Client: The target is a DUF3617 domain-containing protein from Ponticaulis, or possibly one domain of it: MRTGLLGALALVFSSTAAAQSISLTEGEWTHTRATAVHGDPEIETRTVCVTSDMSETDYTALAARFSEPLFCEPEGVTETETGASFTMNCGLGSMYRSGEGVINIQSAEAYTVEARARLNIPGSARIYSTITETATRTGDC

The starting nanobody, numbered sequentially rather than by an antibody scheme, is: QVQLQESGGGLVQAGGSLRLSCAASGSDGNFVLMGWYRQAPGKQREFVAISFFGSIVYAGSVKGRFTISRDNAKNTVYLQMNSLEPEDTAVYYCNVWGEKGSYWGQGTQVTVSA

Consultant: Every structure and effect we discuss is a computed prediction, with nothing measured.

Client: For the first round, should I50F bind the target worse than the baseline, our best design so far?

Consultant: Yes, it is predicted to bind worse. Ile50, in the binder's CDR2, only grazes the target's Leu119 and Ile127. Phenylalanine packs against both, but the binder's Trp97 loses contact with the target's Asn120. The ring may gain its place by disturbing the fit elsewhere.

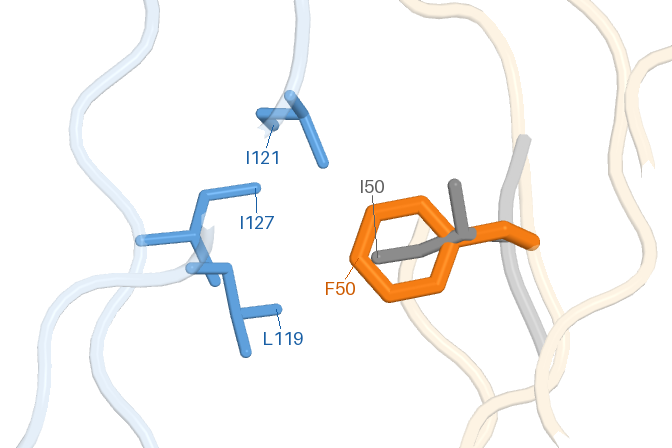
I50F beside the target's Leu119, Ile121 and Ile127, with the old side chain gray, the new one orange and target residues blue. The close-ups each come from a single predicted structure, whose polar contacts are dashed; only those that persist from model to model count as bonds in the text.

Client: Can F52L+S55R out-bind the baseline?

Consultant: No, it is predicted to fall far short, with no reliable bound arrangement. In the baseline's CDR2, Phe52 rests against the target's Thr35, Val37, Met95, Tyr96, Leu119 and Ser129, while Ser55 hydrogen-bonds to the backbone of the target's Val37 and His38. Leucine offers less surface, and arginine cannot mimic a short hydroxyl side chain. Either could be responsible.

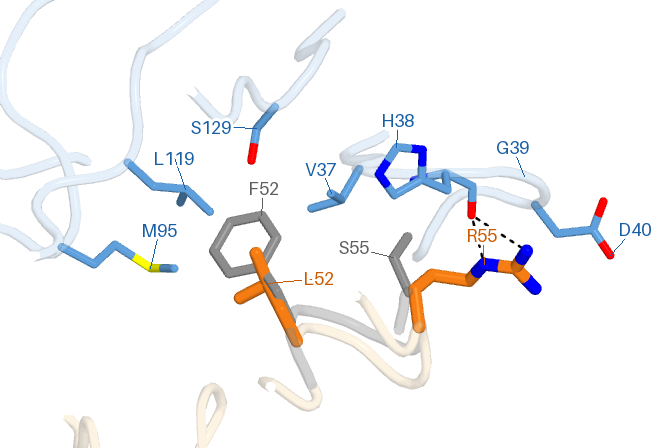
F52L+S55R with the target's Val37, His38, Asp40, Met95, Leu119 and Ser129.

Client: What's the likely effect of L33F?

Consultant: Likely a large loss in binding. Leu33, in CDR1, just brushes the target's Met95, and with phenylalanine there the complex cannot be modelled with confidence. So light a contact explains little, though the ring may crowd its surroundings.

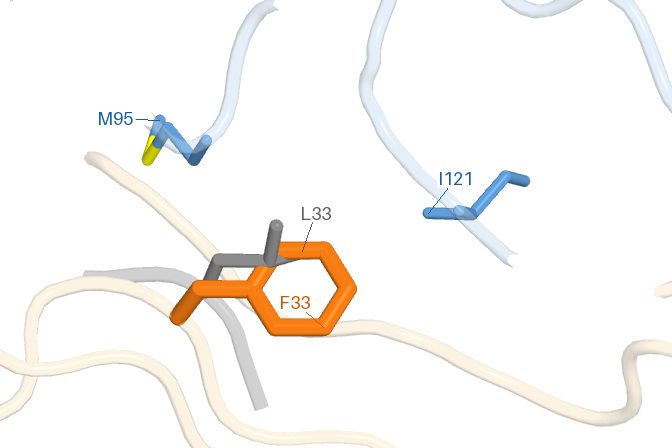
L33F near the target's Met95 and Ile121.

Client: With V32P+K100R, would the binder hold the target more firmly?

Consultant: Yes, more firmly by prediction, and this becomes the baseline. In CDR1, Pro32 lies against the target's Met95 as valine did. In CDR3, Lys100 had no consistent contact, and arginine only skims the target's Gly93. The binder's Phe53 also gains contact with Met95. Proline may steady its loop, but this round cannot separate the replacements.

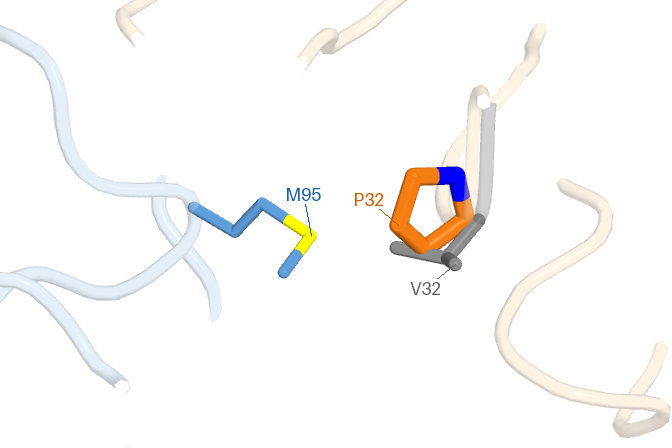
V32P next to the target's Met95.

Client: Is binding worse or better with F53G+E99G?

Consultant: Much worse, as modelled. Phe53 in CDR2 covers the target's Thr35, Glu42 and Met95, whereas glycine keeps only a faint touch on Glu42. The binder's Phe52 also loses the target's Ser129, and its Ile56 loses a backbone hydrogen bond to the target's His38. Position 99 in CDR3 grazes the target's Phe71 either way. I suspect the missing ring, though both glycines could loosen their loops.

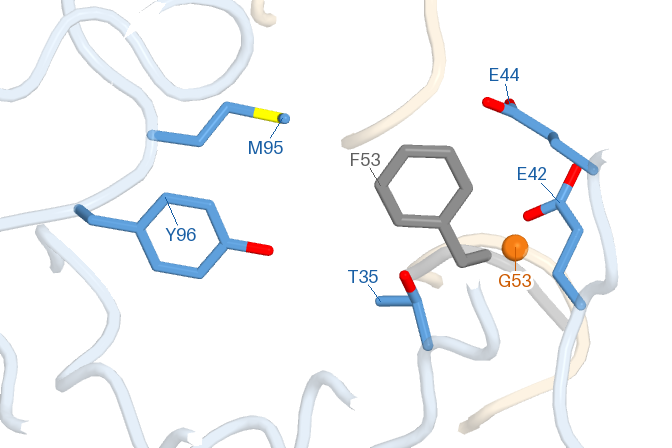
F53G with the target's Thr35, Glu42, Glu44, Met95 and Tyr96.

Client: Does V57P weaken or strengthen the association?

Consultant: It is predicted to weaken it greatly. Val57 in CDR2 leans on the target's Val37. Proline meets the target's Ile127 instead, and the backbone hydrogen bond from the binder's Ile56 to the target's His38 disappears. Proline restricts backbone shape, which may pull this stretch out of alignment.

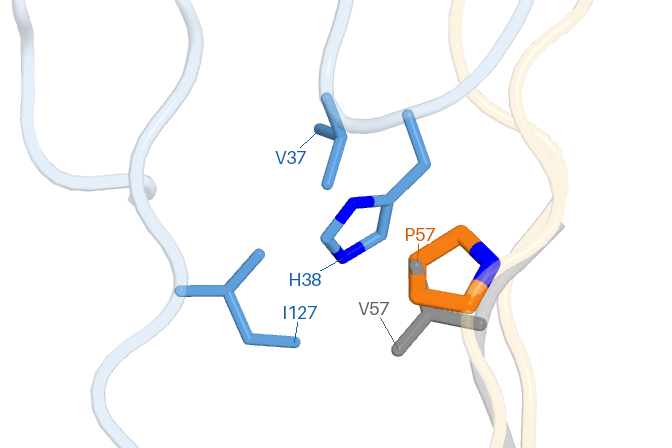
V57P among the target's Val37, His38 and Ile127.

Client: Should R100K bind worse than the baseline?

Consultant: No, it should bind about the same, so the baseline keeps arginine. Both positively charged side chains merely skim the target's Gly93. Since this undoes half of V32P+K100R at no evident cost, the earlier gain appears to come from Pro32.

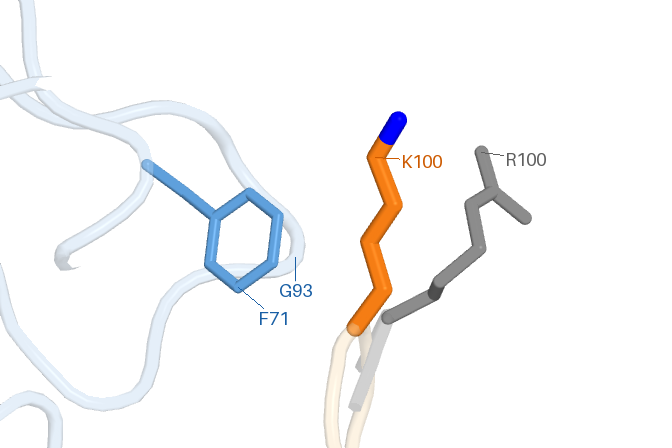
R100K near the target's Phe71 and Gly93.

Client: Can V57S+E99M out-bind the baseline?

Consultant: No, the prediction has it falling short. Small, polar Ser57 gives up valine's packing on the target's Val37 and hardly reaches His38 or Ile127. Met99 only brushes the target's Phe71, as glutamate did, and Gly93. The binder's Ile50 gains contact with the target's Ile127, while its Phe53 loses Met95. Lost hydrophobic contact at 57 is a plausible cause, but it is not isolated here.

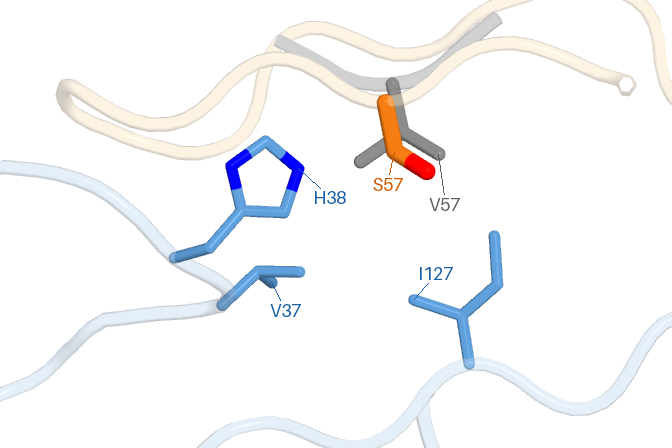
V57S with the target's Val37, His38 and Ile127.

Client: What's the likely effect of V57F+G101S?

Consultant: Likely a large loss in binding. Phe57 keeps the contact with the target's Val37 and extends to His38 and Ile127, while position 101 in CDR3 grazes the target's Gly93 before and after. The contacts don't explain the drop. The ring may be too bulky, although serine could contribute.

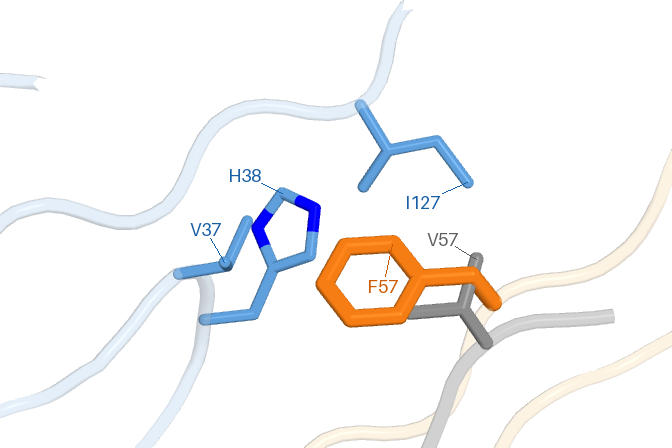
V57F beside the target's Val37, His38 and Ile127.

Client: Would V57A give a firmer hold?

Consultant: No, the expected hold is less firm. Alanine no longer packs on the target's Val37 and makes only glancing contact with His38 and Ile127. The binder's Ile50 settles against Ile127, apparently without compensating. Together with serine, proline and phenylalanine, this suggests that position 57 needs a hydrophobic side chain of about valine's size and an undistorted backbone.

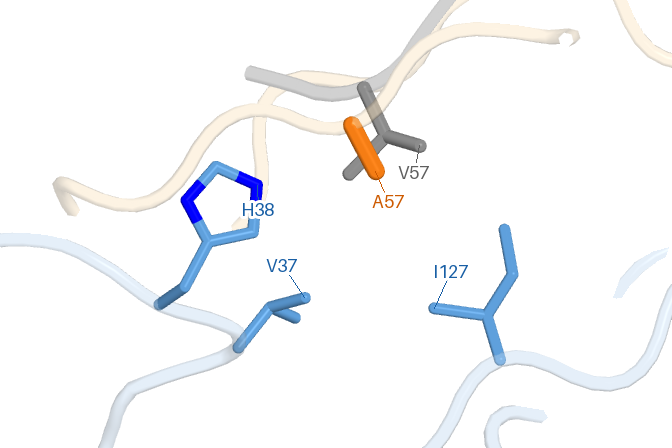
V57A with the target's Val37, His38 and Ile127.

Client: Is binding worse or better with L33F, now that the baseline has Pro32?

Consultant: Far worse again in the prediction. In this baseline Leu33 sits snugly against the target's Met95, and phenylalanine once more leaves no dependable bound arrangement. Seeing this on both backgrounds suggests that the position has little room for an aromatic ring.

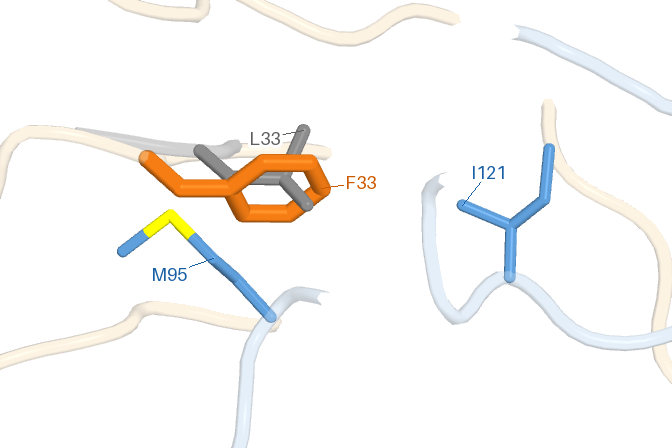
L33F by the target's Met95 and Ile121.

Client: Does F53Y weaken or strengthen the association?

Consultant: It strengthens the predicted association and is carried into the baseline. Tyrosine keeps the ring against the target's Thr35 and Glu42, though the Met95 contact drops away, and the binder's Ile50 now packs on the target's Ile127. A hydroxyl may suit these polar neighbours, but no new hydrogen bond appears to confirm that.

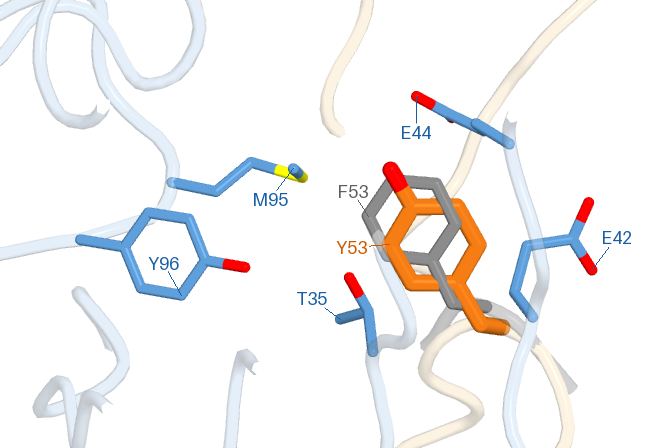
F53Y among the target's Thr35, Glu42, Glu44, Met95 and Tyr96.

Client: Should G54R bind worse than the baseline?

Consultant: No, it should bind far better, and it joins the baseline. Gly54 in CDR2 scarcely meets the target's Asp40. Arginine lies along Asp40 and Glu42 and forms a salt bridge with Asp40. A long, positively charged side chain seems to complement an acidic patch that glycine leaves unused.

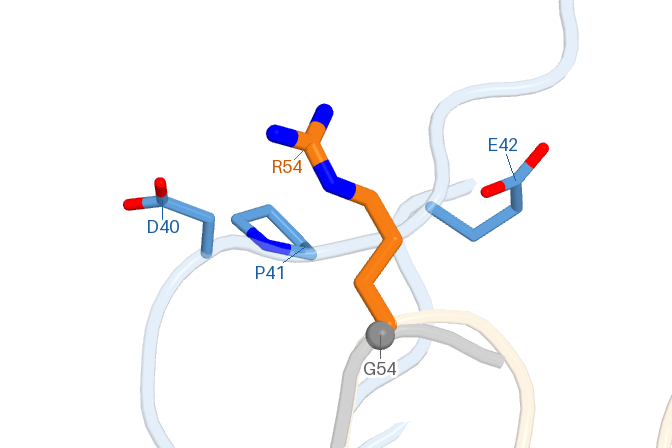
G54R with the target's Asp40, Pro41 and Glu42.

Client: Can G101S out-bind the baseline?

Consultant: No, it ties in the prediction, so glycine stays. Either residue only brushes the target's Gly93, and the binder's Arg100 gains contact with the target's Phe71 to no evident benefit. This points to Phe57 as the cause of the loss with V57F+G101S, although the baseline has changed since then.

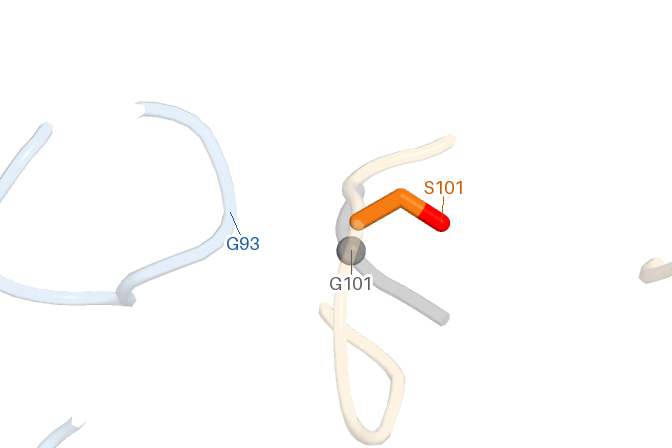
G101S near the target's Gly93.

Client: What's the likely effect of F52W?

Consultant: Likely a large loss in binding. Tryptophan retains phenylalanine's contacts with the target's Val37, Met95, Tyr96, Leu119 and Ser129, and even hydrogen-bonds to Ser129, but it loses Thr35. The larger ring may fit this mostly hydrophobic site poorly. With the earlier leucine variant, which also carried S55R, that suggests a site closely matched to phenylalanine.

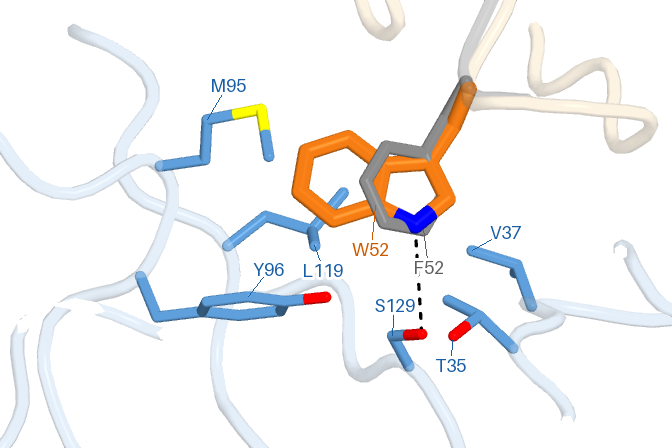
F52W with the target's Thr35, Val37, Met95, Tyr96, Leu119 and Ser129.

Client: Which design comes out best overall?

Consultant: The one carrying V32P+F53Y+G54R+K100R. It is predicted to bind far better than the starting nanobody, and its interface is modelled with confidence.

Its sequence is: QVQLQESGGGLVQAGGSLRLSCAASGSDGNFPLMGWYRQAPGKQREFVAISFYRSIVYAGSVKGRFTISRDNAKNTVYLQMNSLEPEDTAVYYCNVWGERGSYWGQGTQVTVSA

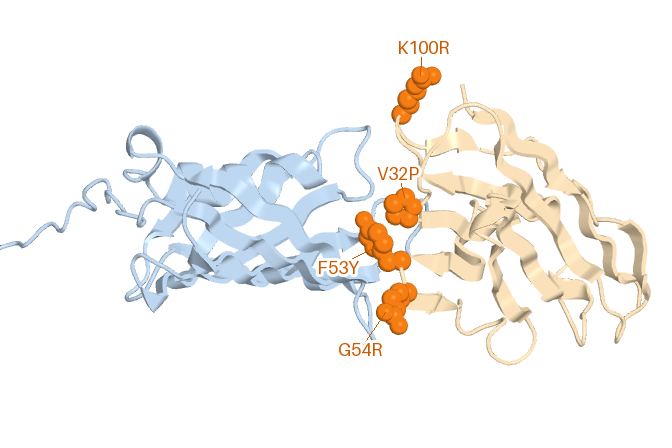
The whole final complex, with the target pale blue, the binder pale orange and side chains that differ from the start as orange spheres.

Client: So what does this target want from a binder?

Consultant: The predictions favor an interface centred on CDR2. They prefer phenylalanine at 52, amid the target's Val37, Met95, Tyr96 and Leu119, tyrosine at 53 over Thr35 and Glu42, and arginine at 54 for the acidic Asp40 and Glu42. The binder's Ser55 and Ile56 supply hydrogen bonds to the target's Val37 and His38 stretch, while its medium-sized, hydrophobic Ile50 and Val57 cover Ile127, with Val57 also meeting Val37.

In CDR1, the predictions favor Pro32 and Leu33 against the target's Met95. Further contacts, never varied here, come from CDR3's Trp97 on the target's Gly93 to Met95 and Asn120, framework Tyr37 and Trp104 around the target's Pro122, and framework Phe47 on its Ala125 and Ile127. Binder positions 100 and 101 tolerate the modest replacements tried.

The predictions disfavor phenylalanine at 33 or 50, tryptophan at 52, alanine or proline at 57, and probably serine or phenylalanine at 57 and glycine at 53. Extra contacts from a bigger ring repeatedly accompany weaker predicted binding, so favor side chains that match the available space, and a positive charge where the target's acidic patch is within reach.